# Designing a minibinder against a maleylpyruvate isomerase N-terminal domain protein

A methionine projects from a target helix in the middle of this site, with several hydrophobic side chains of the starting binder gathered around it. The target is a maleylpyruvate isomerase N-terminal domain-containing protein from Actinomycetes, and the binder is an 89-residue helical minibinder. None of these designs has been made or assayed: all structures and binding effects are computed.

Target: MSTTPEGQDFVGIVGSVYELVTDSVSGIDPRDFLRTTRAEAWSVQDLLFHLLLDAQRALMTFASPTRASADVDAVTYWLPIRPDKGDRGVAHARFVRVASSAYSEPSQLVGHWHDTSTAPVRAAAATDAGGRFETPGHVLELAYLLSTLVVEATIHYVDLTVNLSAVQPPPEALRIVREVLDGLLGQPVAVERSDPEYALKGTGRLGLTEGDKVSLGDQARRLPLLG

Starting binder: MKEFLDRYVKDEEERRRFEELLNEFKEEAKEMARFLKKRRREGRLSDKLEEIFRRIFRSWFKIFRLAFPHVDDKLDDFGEEIFDEILRD

Backbone model:
């Protein structure tokens, strides 16, 4: 039986997914950084830079403890974040592409990602399980904050590696993604799919077949639940 | 800004690229800074949080230096002035 304190199981999962990101892009042909990802606007290099920004924001969040009550949980956190493309989403995508292009040596970006991504994992490991943290719009308990990091990193790892040689995400990371997707749907998905398949179809990374539309019924109109 | 560009970024096309990249960096930094500014107004901005944000901005501005490697070594001072402007008020 695991005796890991609450929140540290998620710390290990975040760390594992971040390490898979590093491994998937370490030592690969520099030309592979130009390959497409499942994130339509972004190459491998662009998406890796976006992940770097995510790690930086996480570190800021861990530096923002609060006594305020949490106002979202692991599921409701995602409700303001729509799969739709707005003006702000386009501007951010453009910023990522422009900024990432300045790394003429992709290994510099990989090194920067590696160095940066270990910091939020260490910060999380040093935090009391009952900690609460402020983001620009929300207050999250540690376990819920870590869940959001797992979901973001796992989905983007799958995006990043679509055209690379890579292992599957950890099963426990994919299970967290499934739990969030079921929560956003408001019920379990109508027909059981493997965790990897649901992660792709529930987030719009893989299209629904005609069979899927029939078996999901009204739920099909709700997909994708995340972008 | 104009004096810096007139002195160090003289080519018109390169000047346009510089200004566009700078504006994109400023826009992204302003987004992140809104959170810090709110905490400052409420008396809850810690030195630690501000230093982390400053380090993040510096890391972004190093990218700026990679895009324009020919720019004078005074770019660090210029970057710090932009950062202070973003956090002012």
């Amino acid at each position: 039986m695991s005796t890991t304190p609450e929140g540290q199981d998620f710390v290990g999962i975040v760390g594992s997914v971040y390490e898979l990101v590093t491994d998937s892009v370490s030592g690969i042909d520099p030309r592979d950084f130009l390959r497409t990802t499942r994130a339509e606007a972004w190459s491998v290099q662009d998406l890796l830079f976006h992940l770097l920004l995510d790690a930086q924001r996480a570190l800021m969040t861990f530096a923002s403890p609060t006594r305020a009550s949490a106002d979202v949980d692991a599921v409701t956190y995602w409700l303001p974040i729509r799969p739709d493309k707005g003006d702000r989403g386009v501007a951010h995508a453009r910023f990522v592409r422009v900024a990432s292009s300045a790394y003429s040596e992709p290994s510099q970006l990989v090194g920067h990602w590696h160095d940066t991504s270990t910091a939020p994992v260490r910060a999380a490991a040093a935090t009391d399980a009952g900690g609460r943290f402020e983001t620009p719009g929300h207050v999250l308990e540690l376990a819920y904050l870590l869940s959001t990091l797992v979901v973001e990193a796992t989905i983007h790892y799958v995006d990043l590696t679509v055209n690379l040689s890579a292992v599957q995400p950890p099963p426990e990371a994919l299970r967290i993604v499934r739990e969030v997707l079921d929560g956003l749907l408001g019920q379990p998905v109508a027909v059981e799919r493997s965790d990897p398949e649901y992660a792709l179809k529930g987030t719009g990374r893989l299209g629904l077949t005609e069979g899927d539309k029939v078996s999901l019924g009204d739920q099909a109109r709700r997909l994708p639940l995340l972008g | 800004m104009k004096e810096f560009l007139d002195r160090y970024v003289k080519d018109e096309e390169e000047r346009r690229r510089f200004e566009e990249l700078l504006n994109e960096f400023k826009e992204e930094a302003k987004e992140m800074a809104r959170f810090l500014k709110k905490r400052r107004r409420e008396g809850r901005l810690s030195d630690k949080l501000e230093e982390i944000f400053r380090r993040i901005f510096r890391s972004w501005f190093k990218i700026f230096r990679l895009a324009f490697p020919h720019v004078d070594d005074k770019l660090d001072d210029f970057g710090e002035e932009i950062f202070d402007e973003i956090l002012r008020d």

The methionine is target M60. Target F95 and Y103 lie toward one end of the site, and target E134 sits on a strand at the other. Mutations always refer to the binder, and target residues are labelled as such. Each trial is compared with the current lead, initially the starting binder.

## The helical face and its edge

Trial 1 is F25M+I56L, and predicted target engagement falls sharply. On binder helix 2, M25 still rests against target F95. On helix 3, L56 keeps the contact I56 makes with target M60 but loses target Q56, and binder I63 leaves target Y103. Side-chain shape may matter even among similar hydrophobic residues, though either mutation could be responsible.

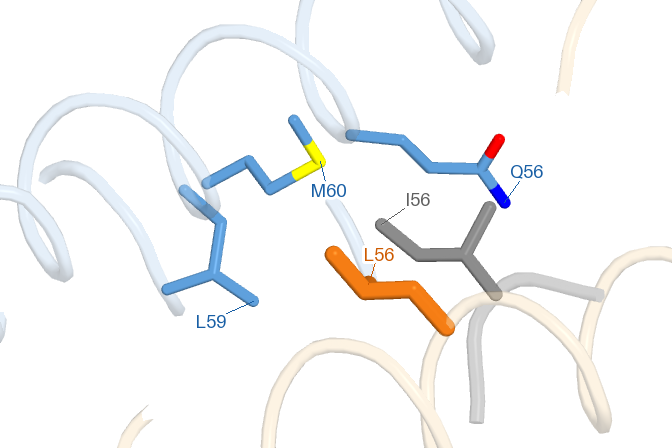
I56L beside target Q56, L59 and M60, with the old side chain gray, the new one orange and target residues blue. The close-ups each come from a single predicted structure, whose polar contacts are dashed; the description keeps to bonds found in a majority of the models.

Once E24D+F35Y+R44K is introduced in trial 2, the binder is predicted to be weaker. The shorter D24 keeps the salt bridge to target R94 but no longer reaches target F95. Y35 gives up the packing of F35 on target E134 and T135, and touches target M60 instead. In the loop after helix 2, K44 loses the salt bridge from R44 to target E134, so positive charge alone does not seem to secure that pairing.

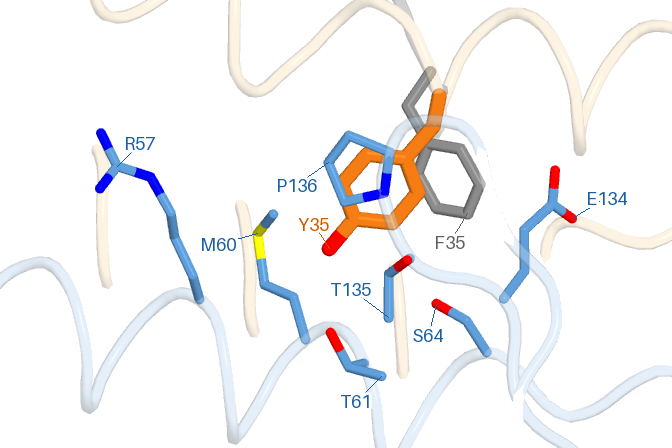
F35Y with target M60, S64, E134, T135 and P136.

Trial 3, F25M+I52F, gives a much worse predicted binder, with no reliable placement on the target. In the lead, I52 fits against target L59 and M60, where a phenyl ring may be too bulky. However, F25M is shared with trial 1 and could account for both losses.

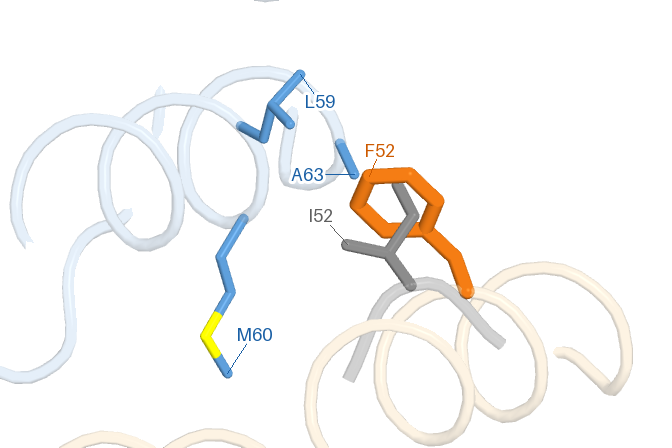
I52F beside target L59, M60 and A63.

## Around target E134 and Q56

Predicted binding after K38R+S59Q, trial 4, is stronger. K38 only grazes target E134, whereas R38 forms a salt bridge with it and hydrogen bonds to the backbone of target P136. Arginine's broad guanidinium group is well suited to serving both partners. Q59 on helix 3 preserves the serine's hydrogen bond to target Q56. The mutations' shares cannot be separated, and both enter the current lead.

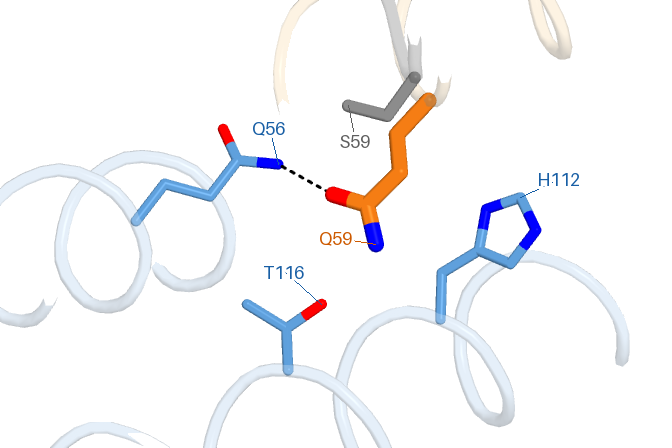
S59Q with target Q56, H112 and T116.

Trial 5, R39A+R44N, greatly reduces predicted engagement and leaves the binding position uncertain. In the lead, both arginines pair with target E134, and R39 also lies against target S64 and hydrogen bonds to the backbone of target P65. The short, neutral replacements cannot supply salt bridges, which probably removes an anchor.

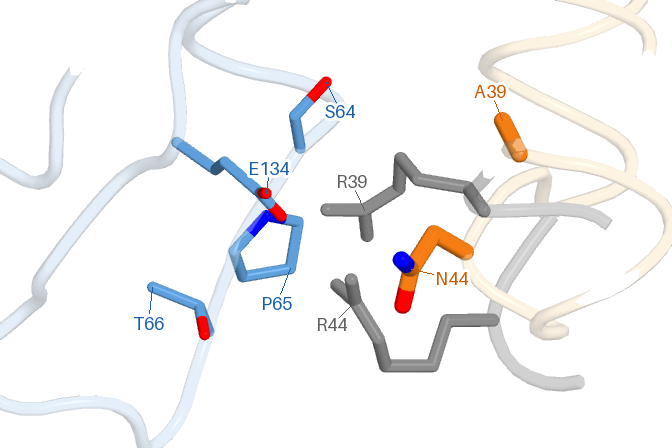
R39A+R44N laid onto the earlier design's pose, with target S64, P65, T66 and E134.

## The flanks and the middle of the site

With E31M+L66F in trial 6, the binder becomes tighter in the prediction. M31 surrenders the glutamate's salt bridge to target R57 and its contact with target P136, and merely brushes target R88. On helix 3, L66 touches target Y103, while the larger F66 also reaches target Q108 and makes a backbone hydrogen bond to target S104. Binder L21 picks up target A102. Fuller packing at this end plausibly explains the gain, although F66 is not tested alone. Both mutations are carried forward.

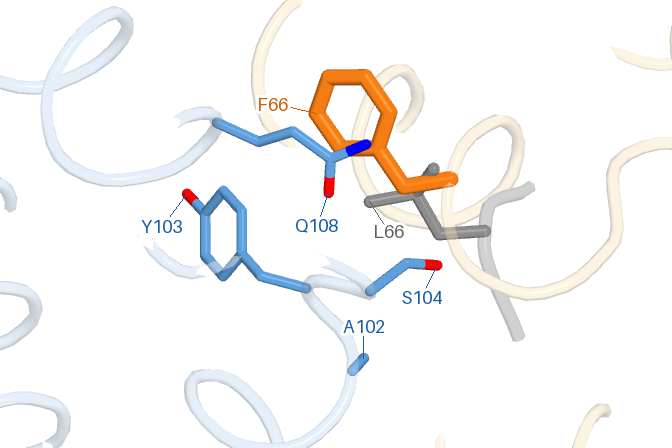
L66F among target A102, Y103, S104 and Q108.

Trial 7, L21I+M32R+L49Y, brings no real change in predicted binding. I21 loosens its hold on target V98 and A102, and R32 leaves target M60 to skim target L53 and Q56. At the start of helix 3, Y49 keeps the leucine's contacts with target M60 and A63 and adds target S64. Gains and losses may cancel, and the lead stands.

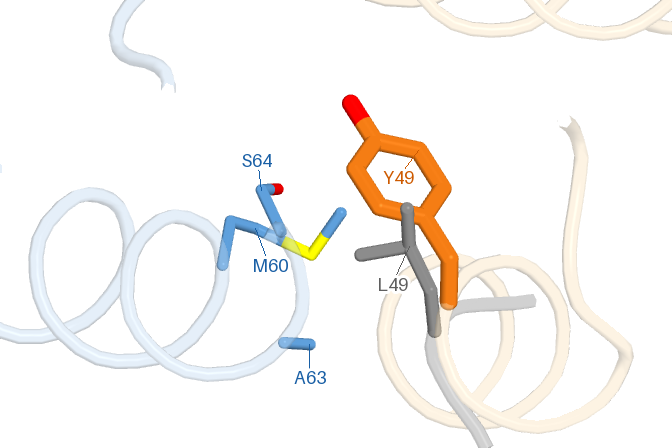
L49Y beside target M60, A63 and S64.

Binding after R38N+S46I, trial 8, is predicted to be far weaker, and no dependable complex emerges. Asparagine lacks the charge and reach that connect R38 to target E134 and P136. Loop residue S46 hardly meets target A63, but isoleucine there could disturb the turn into helix 3, so the cause remains ambiguous.

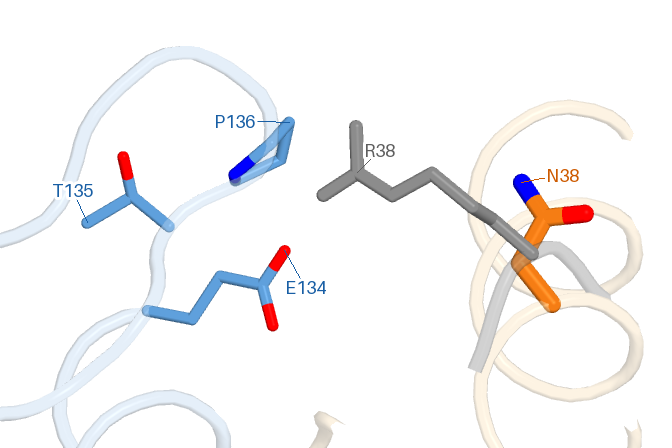
R38N laid onto the earlier design's pose, with target E134, T135 and P136.

## The face around target F95

Trial 9 is R7K+E28Y, and predicted engagement is comparable to the current lead. Position 7, on helix 1, has no lasting target contact either way. On helix 2, E28 rests on target F95, while Y28 adds packing on target L53 and a hydrogen bond to target R57. These extra contacts bring no clear benefit, and neither mutation is adopted here.

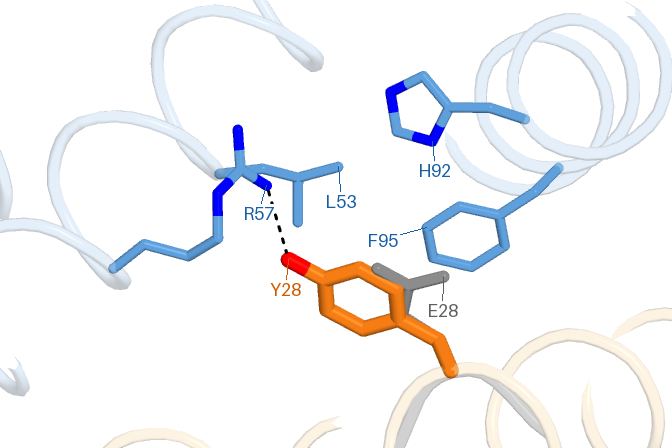
E28Y with target L53, R57, H92 and F95.

Once L21F+F66H is introduced in trial 10, the modelled binder is much weaker and sits differently. F21 exchanges target A102 for target F95 while keeping target V98. H66 contacts target S101 and A102, abandoning the hold of F66 on target Y103, Q108 and S104. Farther away, binder L49 loses target A63 and I52 loses target M60. Extra bulk at 21 or a more polar ring at 66 may push the helices out of register.

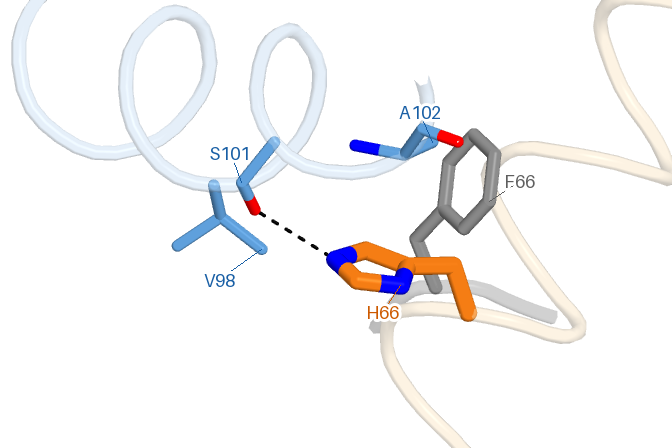
F66H with target V98, S101 and A102, the old binder laid onto the new pose.

Trial 11, E28Y+W60M+K62D, yields a better predicted binder. Y28 repeats its contacts from trial 9. On helix 3, W60 touches target L53 and hydrogen bonds to target Q56. The flexible binder M60 drops that bond but nestles against target F49, L53, Q56 and F95, while binder F25 withdraws from target F95 and A99. K62 has no stable partner, whereas D62 lies against target H112 and hydrogen bonds to it. Since E28Y makes little difference in trial 9, the gain probably needs W60M, K62D or both. All three join the current lead.

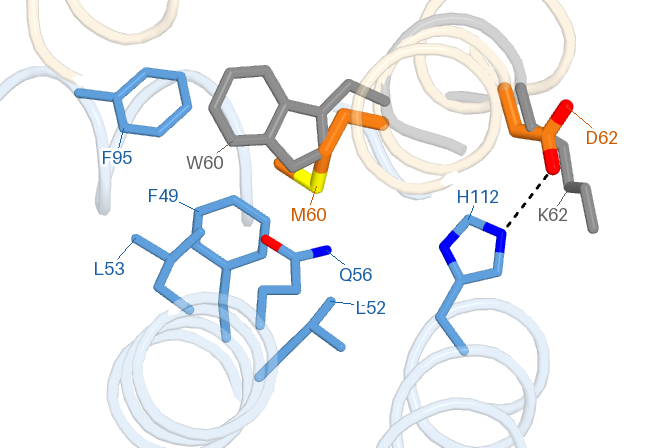
W60M+K62D with target F49, L52, L53, Q56, F95 and H112.

## The packing around target L59 and M60

Predicted binding after E42A+I52A, trial 12, is about the same. Position 42 stays clear of the target. A52 retains target L59 but loses target M60, and binder R55 gains a hydrogen bond to the backbone of target D115 while approaching the like-charged target R122. The isoleucine's bulk appears dispensable here, but the lead is unchanged.

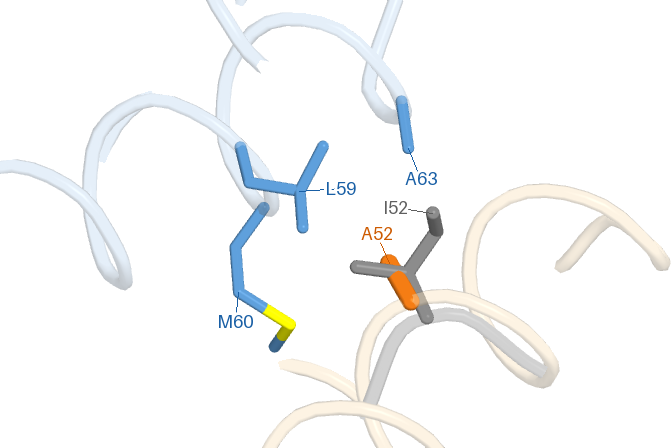
I52A beside target L59, M60 and A63.

Trial 13, E14D+I52A+F53Y, reduces predicted engagement. Position 14 is outside the interface, and Y53 meets target M60 as F53 does. This time A52 loses both target L59 and M60 and only grazes target A63. Binder L49 also leaves target M60, and R39 loses target S64 and P65. Looser packing along this stretch may explain the decline.

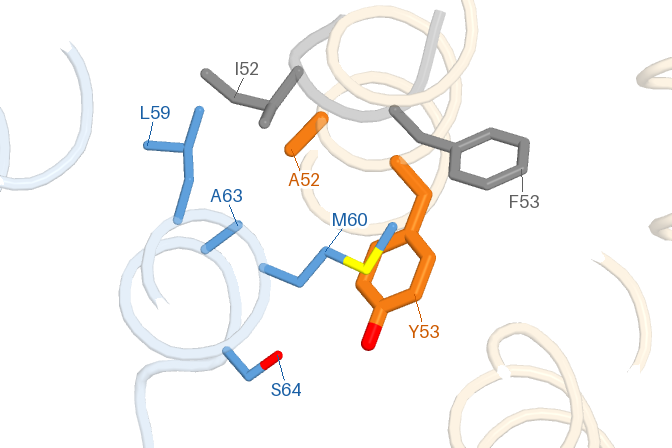
I52A+F53Y with target L59, M60, A63 and S64.

With F25I+E42A in trial 14, the binder is predicted to be neither tighter nor weaker, and the lead is kept. Position 42 again makes no contact. F25 now only skims target F95, and I25 does likewise. An aromatic ring at 25 seems unnecessary in this lead, perhaps because binder Y28 and M60 cover target F95.

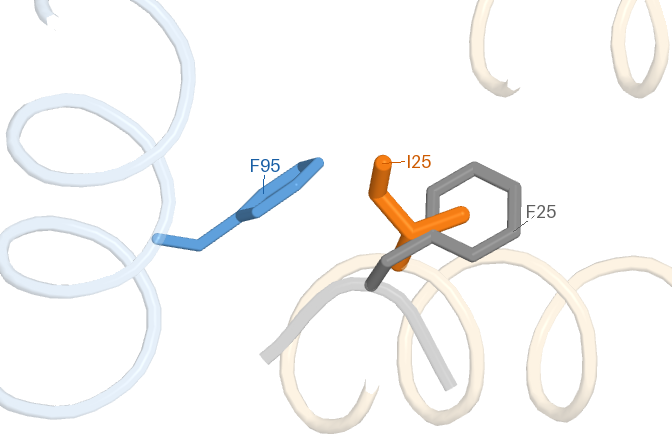
F25I beside target F95.

## Polar contacts and neighboring side chains

Trial 15, R44L+Q59I, makes a much worse predicted binder. L44 loses the salt bridge to target E134 and finds no replacement. In the current lead, Q59 hydrogen bonds to target Q56 and T116 and rests on target H112, but I59 keeps only the packing. Binder Y28 also loses its bond to target R57. Each mutation puts a hydrocarbon side chain where the target offers polar partners, so both may contribute.

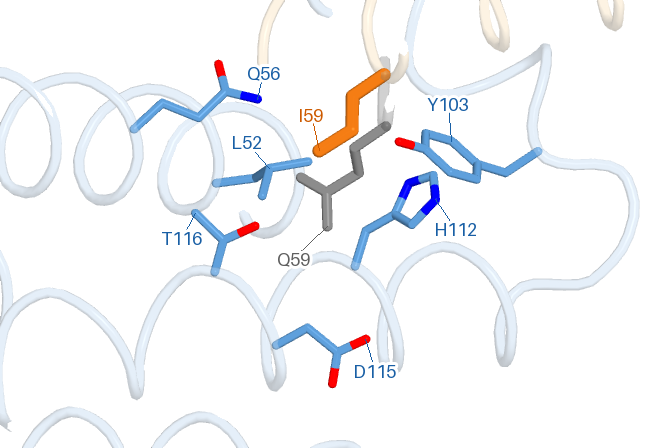
Q59I with target Q56, H112, D115 and T116.

Predicted binding after F25I+M32L+K48E, trial 16, is essentially the same, so the lead stays. I25 remains marginal at target F95, and L32 takes over the methionine's contact with target M60. E48 settles against target A63, which K48 only brushes. Leucine seems an adequate hydrophobic substitute at 32, and the charge reversal at 48 carries no evident net cost.

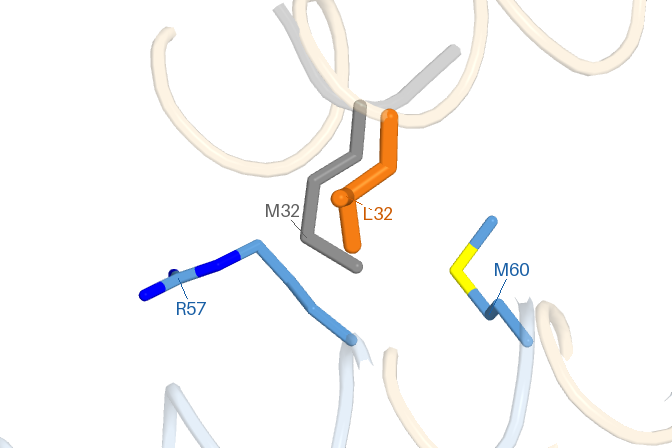
M32L beside target R57 and M60.

Trial 17 is E50K+I52A+F53Y, with predicted engagement comparable to the current lead, which is retained. Position 50 does not engage the target. A52 loses target L59 but keeps target M60, as does Y53, and binder R55 reaches target L59 and the backbone of target D115. Trial 13 shares I52A+F53Y, so that pair is not necessarily harmful. The two designs differ only away from the interface, and the contacts do not explain why they settle differently.

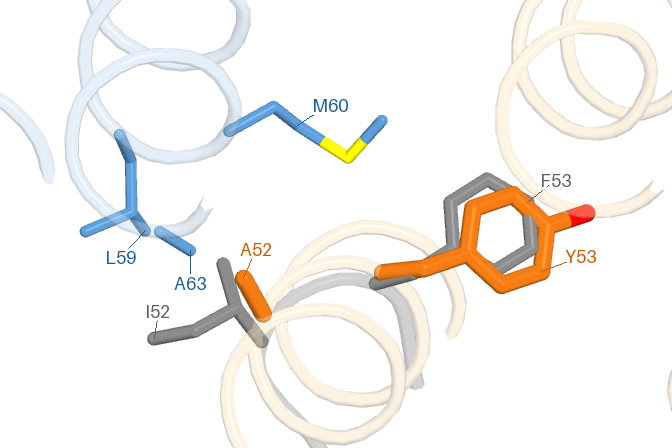
I52A+F53Y with target L59, M60 and A63.

## What the target asks of a binder

The best design is that of trial 11, which carries E28Y+E31M+K38R+S59Q+W60M+K62D+L66F and is predicted to bind far better than the start, with a confidently modelled interface.

Final binder: MKEFLDRYVKDEEERRRFEELLNEFKEYAKMMARFLKRRRREGRLSDKLEEIFRRIFRQMFDIFRFAFPHVDDKLDDFGEEIFDEILRD

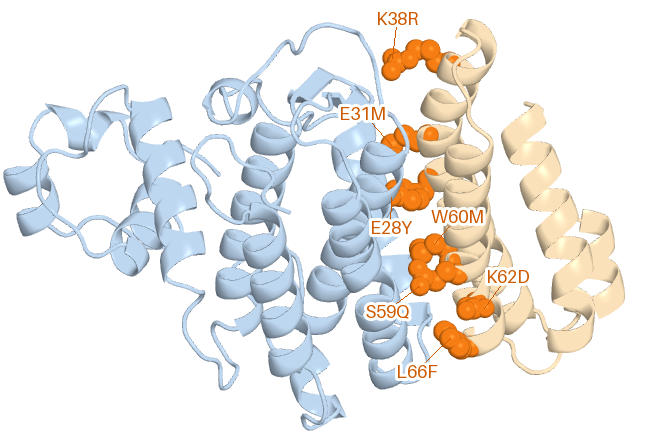
The whole final complex, with the target pale blue, the binder pale orange and side chains that differ from the start as orange spheres.

The predictions favor a hydrophobic center held between polar contacts. Binder M32, L49, I52, F53 and I56 surround target M60, with some latitude at 32, 49, 52 and 53. Binder Y28 and a flexible methionine at 60 cover target L53 and F95, beside the salt bridge from binder E24 to target R94. Binder L21, I63 and F66 extend the packing over target V98, A102 and Y103.

At target E134, the predictions favor arginines at binder 38, 39 and 44, with F35 lying alongside. Along helix 3, they favor hydrogen-bonding side chains: glutamine at 59 for target Q56 and T116, and aspartate at 62 for target H112.

Above all, they argue against replacing those arginines, since every variant that does so fares worse, even one with lysine at 44. F25M, I52F, I56L, Q59I and L21F+F66H also call for caution, as each appears in a large predicted loss, though no single mutation is tested alone.